Target, a DUF5082 domain-containing protein from Lachnospiraceae: MSCRCGDIRRCRTDIRKIRAAITKMEGLRGIDSTIRSDLSSIGGDNSMYMTPFNIGNIAETESQMHREIELQTSNIISRLRDEIDYLNDELEDMRDEDYDYHHRDDD

Starting binder, a minibinder of 79 residues: NKIMSLDEVLSKVIKIMRSPEPPDPDEIRDLIFNTNILIKNIEEAIEELDPDDSSTLIEEMKELADQLKDVAEYLKKKL

Co-folded model of the target and the binder:
Amino acid sequence: MSCRCGDIRRCRTDIRKIRAAITKMEGLRGIDSTIRSDLSSIGGDNSMYMTPFNIGNIAETESQMHREIELQTSNIISRLRDEIDYLNDELEDMRDEDYDYHHRDDD
Amino acid sequence: NKIMSLDEVLSKVIKIMRSPEPPDPDEIRDLIFNTNILIKNIEEAIEELDPDDSSTLIEEMKELADQLKDVAEYLKKKL
Repeated sequence: MSCRCGDIRRCRTDIRKIRAAITKMEGLRGIDSTIRSDLSSIGGDNSMYMTPFNIGNIAETESQMHREIELQTSNIISRLRDEIDYLNDELEDMRDEDYDYHHRDDD
Repeated sequence: NKIMSLDEVLSKVIKIMRSPEPPDPDEIRDLIFNTNILIKNIEEAIEELDPDDSSTLIEEMKELADQLKDVAEYLKKKL
């Protein structure tokens, strides 16, 4: 069994990279102080009339295009935050394991 | 030279699509500028991620950037 020092360093690097990506993605939304608690609260639009928006391979209404892009953006940010939460949990376990391994016999 | 959010850009693009009146060329140029900034932010976010660990998410981010590139092309045709 080896120490966890290398794993901890890689995990911290991954967290830093994902935080940088989140910062860039949140710049798309004009971030204010309420974003943390309201990630799933994209406004609903019940417009039922379709006008094809033929860009590339998909025909969409103008309102559907807006909603889909906003939802995709919110989903990406949420998944990045979930990955950070997972890595923080892993990091905490690694730190505890590394501390116990290095300090239990020497003290 | 105003910096606009994704919601702000898309809302104005939708108004242009729905309006029978010709759009103001200065507004179109401003929207193109801001759309390109949004695209750049997504592309920079992709560059931060490890493709071995995040390949599906990176594909979705590329699709989002491509959709915004299509919006920018639409706007260029309105000039």

The site is mostly helical. The binder's first helix lies along target E62, H66 and I69, its second crosses A21, K24, M25 and L28, and its third meets I69, Q72, T73, I76, R79 and L80. Every structure and outcome here is a computed prediction, with nothing measured in an assay.

Each step changes binder residues in the baseline, the best design so far.

## Step 1: L6N and A45Y

When L6N and A45Y are applied, predicted binding weakens greatly. Binder L6 rests against target L28, I69, E70 and T73, and A45 against target A21, K24 and M25. The variant cannot be placed reliably. A polar group on a greasy patch and a ring in place of a methyl are both plausible causes.

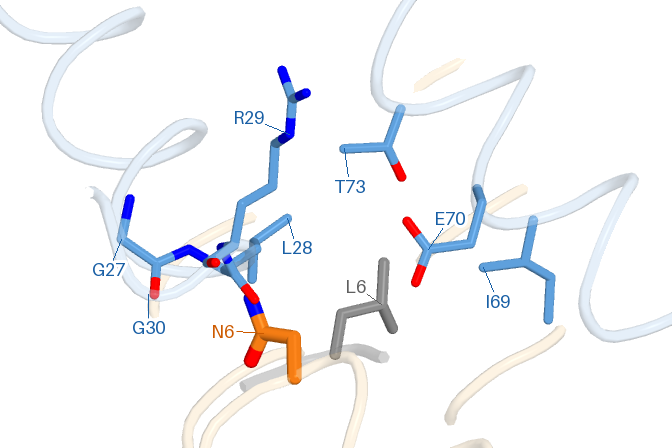
L6N overlaid on the baseline pose near target L28, I69 and T73, with the old side chain gray, the new one orange and target residues blue. Each close-up shows one of several predicted models, with close polar atoms joined by dashes; the discussion ignores those that don't recur across predictions.

## Step 2: E60A

With E60A under evaluation, the binder is predicted to hold about as tightly as the baseline, which stays. The third helix gives up a salt bridge to target R79, but A60 touches target I76 and binder T56 hydrogen-bonds to R79. These new contacts may compensate.

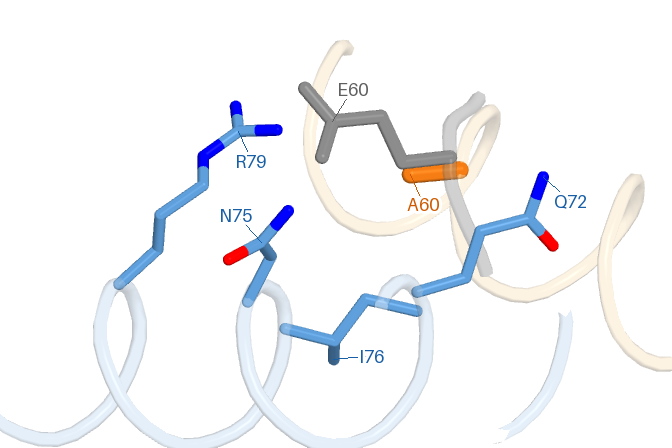
E60A beside target I76 and R79.

## Step 3: A45S and M61F

As I read the prediction, A45S with M61F is a large loss for binding. Both original residues contact target M25, and M61 also reaches target I76. No dependable pose emerges. Serine adds polarity and phenylalanine adds rigid bulk, and either might disturb this nonpolar patch.

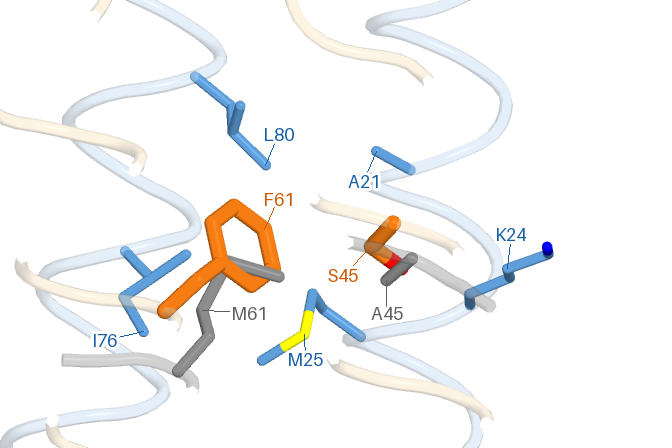
M61F and A45S among target A21, M25 and I76.

## Step 4: E44T and L64K

Were the binder to take on E44T and L64K, the expected result would be a large loss of binding. Threonine cannot keep E44's salt bridge to target K24, and lysine brings charge to where L64 meets target I69, Q72 and T73. The pose becomes uncertain, and either change could be responsible.

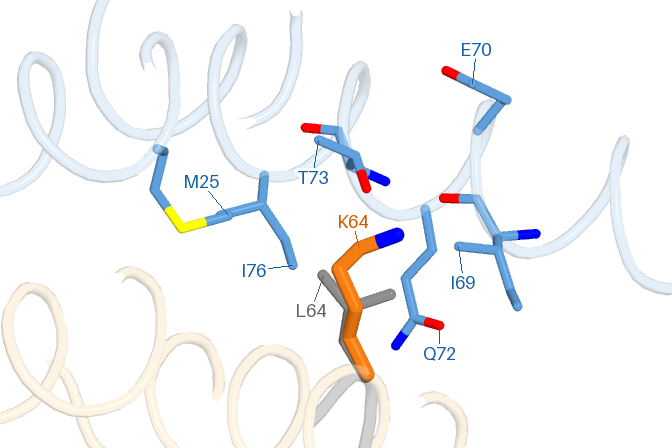
L64K overlaid on the baseline pose near target I69, Q72 and T73.

## Step 5: E60W and Q67M

When E60W and Q67M are applied, modelled binding falls sharply. In the baseline, E60 pairs with target R79 and Q67 touches target I69, but the variant has no trustworthy placement. Since alanine is tolerated at 60, the missing salt bridge alone is an unlikely explanation.

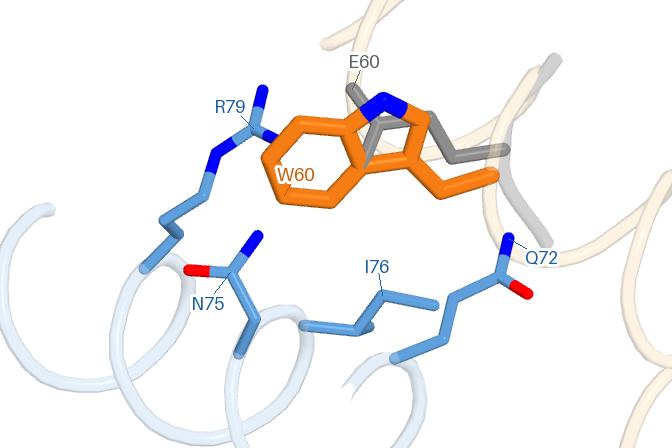
E60W overlaid on the baseline pose near target I76 and R79.

## Step 6: A45L

Next comes A45L, predicted to bind far more loosely than the baseline. This single change is enough to leave the pose unresolved. Leucine is nonpolar like alanine, so size is the likely problem: target A21, K24 and M25 seem to leave little room above the second helix.

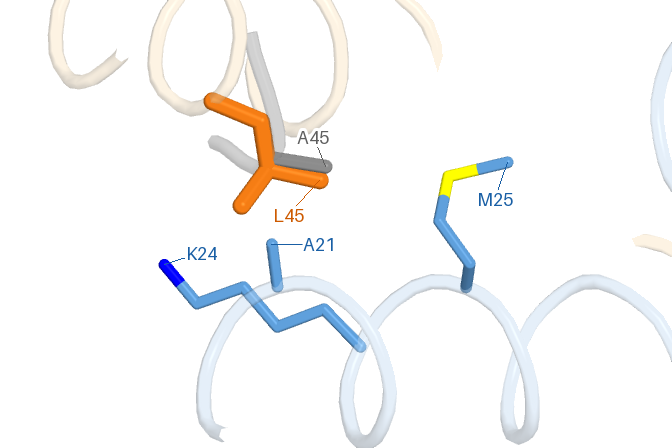
A45L facing target A21, K24 and M25.

## Step 7: I14K and Q67Y

I read I14K with Q67Y as making little difference to predicted binding, so the baseline stays. Binder position 14 keeps its contact with target E62 and trades H66 for a hydrogen bond to S63. Y67 adds target M65 to its I69 contact, while binder L64 loses target T73. The gains and losses may cancel.

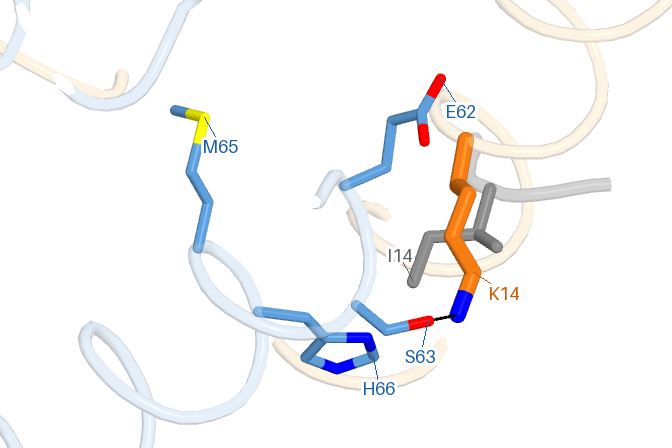
I14K near target E62, S63 and H66.

## Step 8: R18L and E44I

Were R18L and E44I adopted, predicted binding would decline. Binder R18 hydrogen-bonds to target S63, and E44 pairs with target K24. Neither nonpolar replacement can do the same, which may explain why the binder no longer settles into a clear position.

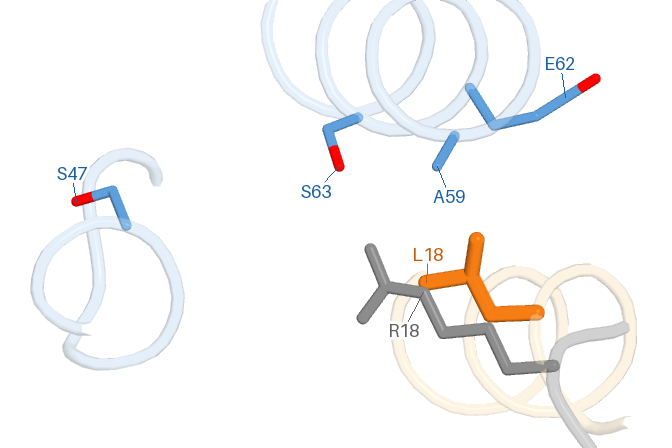
R18L near target E62 and S63.

## Step 9: M17W and E60W

With M17W and E60W applied, the hold on the target is expected to weaken. Large rings replace binder M17, beside target E62, and E60, beside target R79, and the new contacts cannot be read reliably. Both variants containing W60 fare poorly, although neither tests it alone.

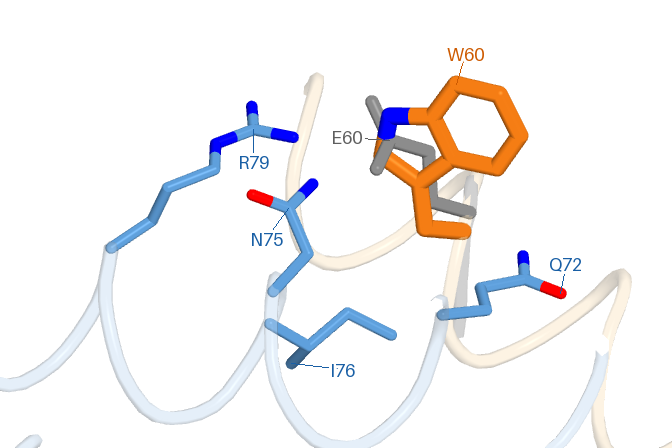
E60W overlaid on the baseline pose beside target Q72, I76 and R79.

## Step 10: A45I and Q67H

The pair A45I and Q67H gives a much looser binder in the prediction. Its placement is uncertain, so the effect of histidine beside target I69 is unknown. Branched isoleucine probably crowds target A21, K24 and M25, as leucine appears to.

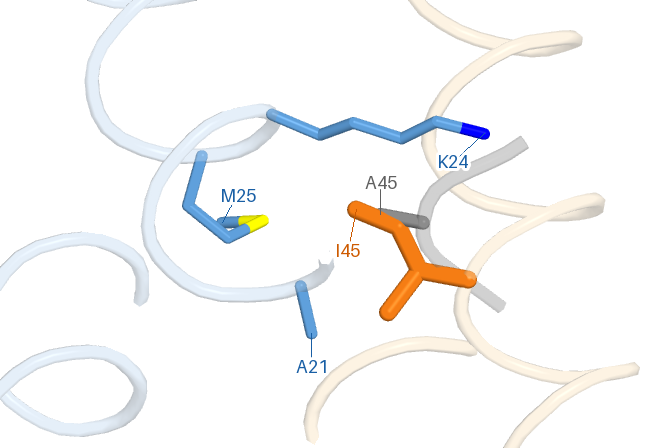
A45I facing target A21, K24 and M25.

## Step 11: D70E

To my eye, D70E leaves predicted binding about where it is, and the baseline stays. Binder D70 only grazes target I55, and glutamate finds no lasting partner. Lengthening a peripheral side chain while keeping its charge seems to matter little.

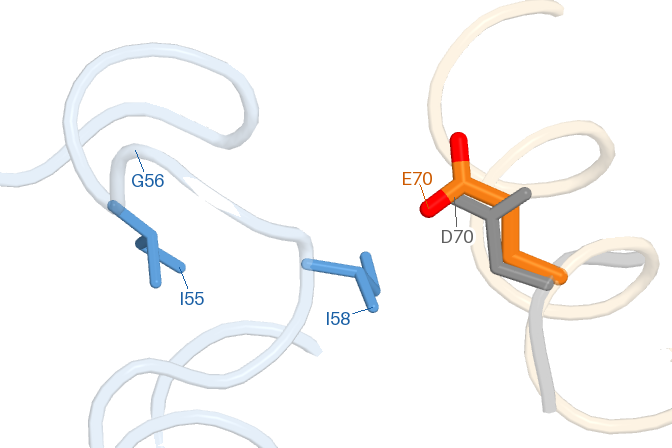
D70E near target I55 and I58.

## Step 12: Y74M

Were the binder to take on Y74M, a loss of binding would be expected. Y74, late in the third helix, only brushes target I55, yet the methionine variant lacks a reliable pose. The contacts do not explain this result.

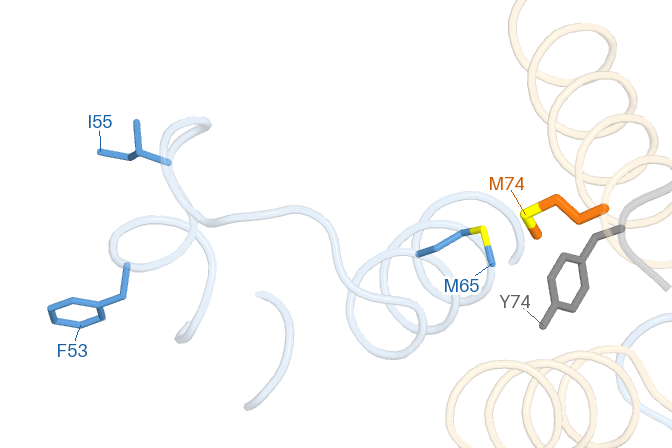
Y74M near target F53, I55 and M65.

## Step 13: D7K

When D7K is applied, modelled binding weakens. Binder D7 sits near the like charge of target E70, so lysine looks attractive on paper. But aspartate also hydrogen-bonds to target H66, and there is a backbone hydrogen bond to E70. K7 keeps neither, only skimming target L28, L39 and E70. Binder R18 also loses target S63, and E48 loses target A21. Specific hydrogen bonds appear to outweigh simple charge matching here.

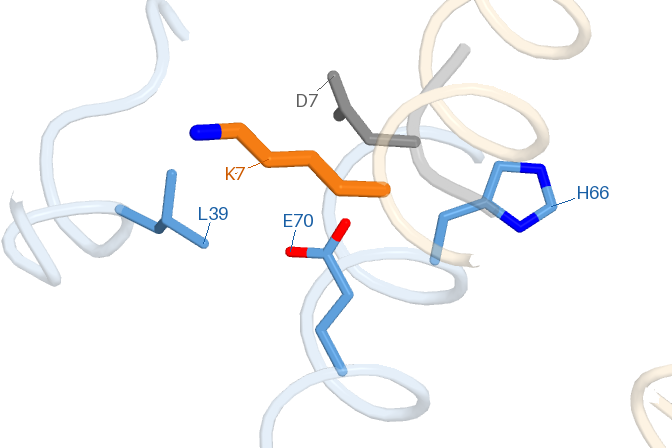
D7K near target L39, H66 and E70.

## Step 14: E63D and L64H

Here E63D and L64H are evaluated, and the result is a predicted tighter binder that becomes the baseline. H64 keeps leucine's contacts with target I69, Q72 and T73, reaches I76, and hydrogen-bonds to Q72 and T73. Binder L6 loses target T73, and position 63 goes from brushing target Q72 to having no stable partner. Histidine's polar ring plausibly suits this mixed surface, though the two changes are not tested separately.

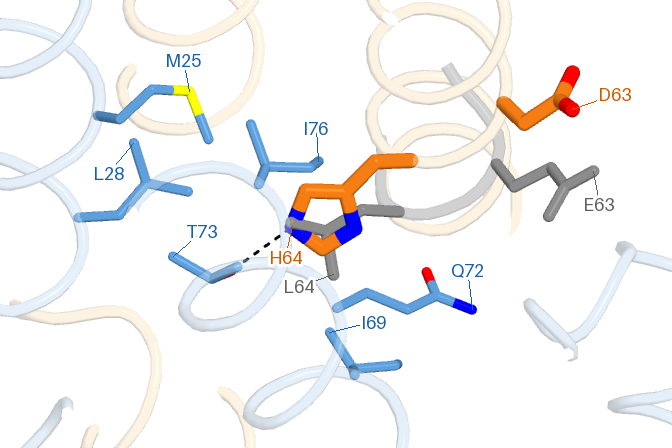
L64H and E63D near target I69, Q72, T73 and I76.

## Step 15: A45Y

On my reading, A45Y is a large predicted loss against the new baseline. Tested alone, tyrosine leaves the binder without a credible position. This supports the inference that the space against target A21, K24 and M25 is too tight for a large side chain.

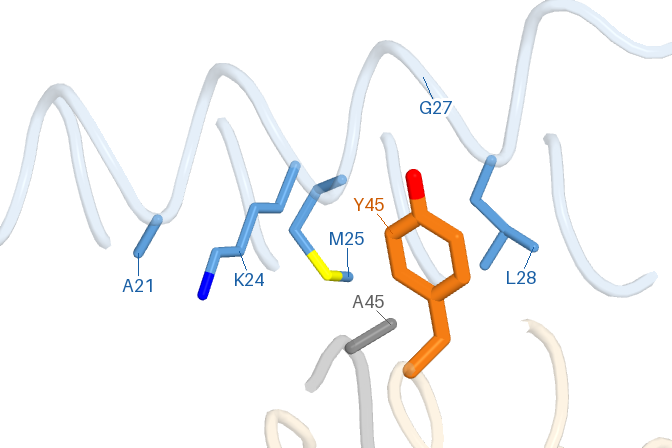
A45Y near target A21, K24, M25 and L28.

## Step 16: L10Q and R18N

Were L10Q and R18N introduced, binding would be expected to drop. Binder position 10 keeps target H66 but loses nonpolar I69. In this baseline R18 forms a salt bridge with target E62 and a hydrogen bond with S63, and the shorter, neutral asparagine keeps neither. Both losses could loosen the first helix.

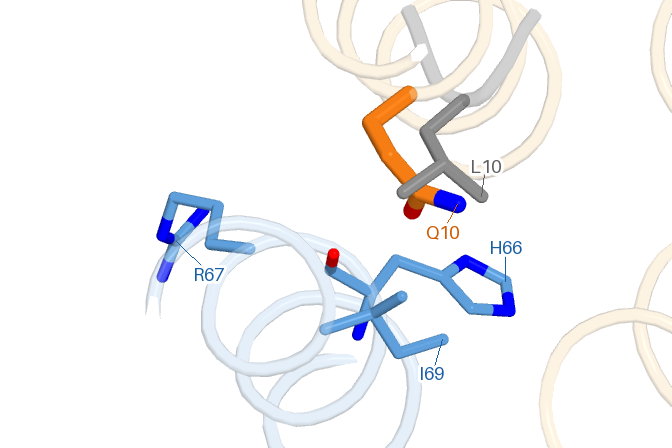
L10Q near target H66 and I69.

## Step 17: I42V

When I42V is applied, predicted binding strengthens, and the change joins the baseline. Valine touches the same target residues as isoleucine, M25 and L28, so the contacts offer no explanation. Removing one carbon may let the second helix sit more comfortably.

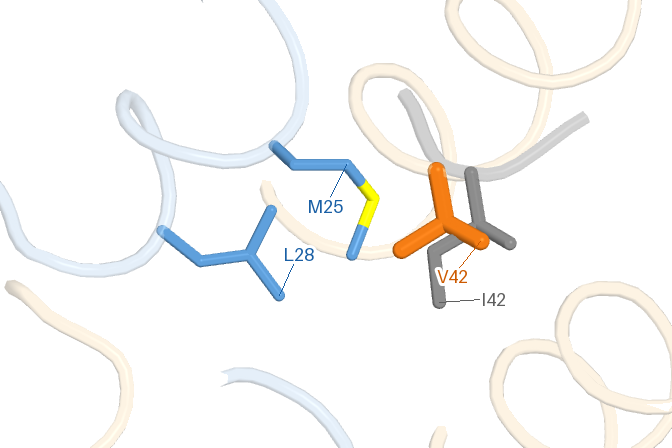
I42V against target M25 and L28.

## Step 18: I14V

The change under evaluation is I14V, which gives a tighter predicted binder and is carried forward. Valine stays against target E62 but loses isoleucine's contact with target H66. No new interaction accounts for the gain, though reduced crowding is possible.

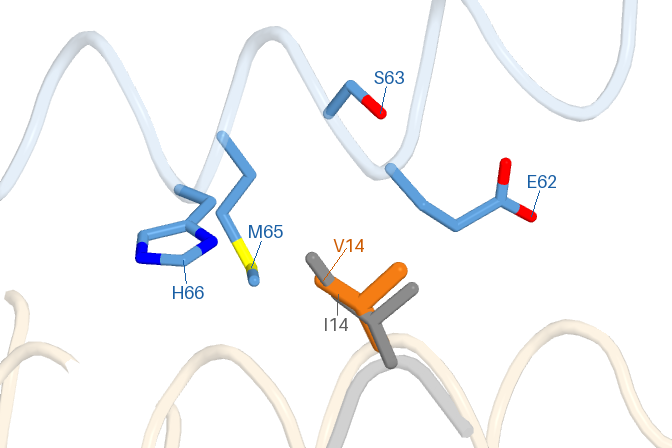
I14V near target E62 and H66.

## Step 19: S54Y and Q67N

As I see it, S54Y with Q67N is a predicted gain, and both are kept. Binder S54 has no consistent partner, whereas Y54 lies against target I18 and E83 and hydrogen-bonds to E83, while binder L49 gives up I18. Q67 only grazes target I69 and Q72 in the baseline, but N67 rests on I69 and hydrogen-bonds to Q72, as binder D63 now does too. Either end of the third helix could supply the benefit.

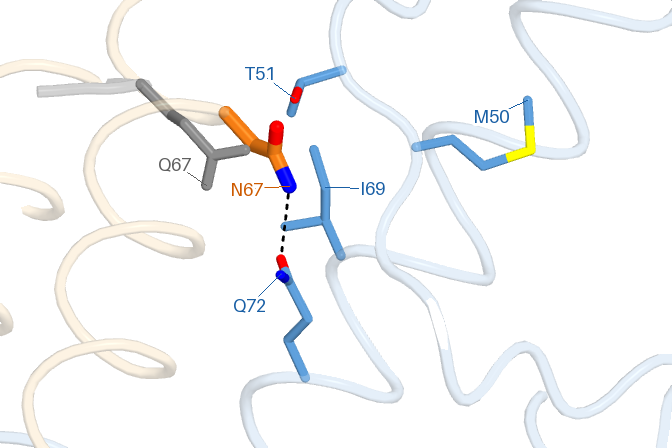
Q67N near target I69 and Q72.

## The best design

The best design carries I14V, I42V, S54Y, E63D, L64H and Q67N. It has a confidently modelled interface and is predicted to bind far better than the start.

Final sequence: NKIMSLDEVLSKVVKIMRSPEPPDPDEIRDLIFNTNILIKNVEEAIEELDPDDYSTLIEEMKDHADNLKDVAEYLKKKL

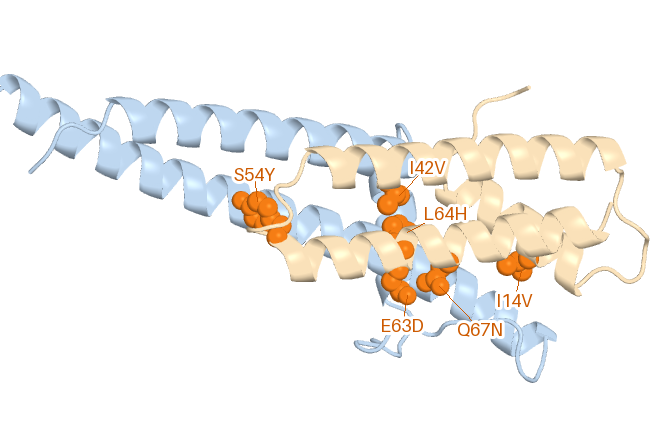
The final complex, with the target pale blue, the binder pale orange and side chains that differ from the start as orange spheres.

## What the target wants

The predictions favor a compact nonpolar core, with binder L6, L10, L38, V42, L49, L57 and M61 covering target M25, L28, I69, I76 and L80. Valine is preferred to isoleucine at binder positions 14 and 42. Position 45 does best as alanine, and every larger replacement comes with a large predicted loss.

Around this core, the favored designs keep binder D7 against target H66, R18 against target E62 and S63, and E44 against target K24. They place hydrogen-bonding side chains at binder 63, 64 and 67 around target Q72, and tyrosine at 54 toward target I18 and E83, although these gains come from paired changes. The salt bridge from binder E60 to target R79 appears dispensable.

The predictions argue against bulk at binder position 45, lysine at 7, methionine at 74 and, less certainly, tryptophan at 60.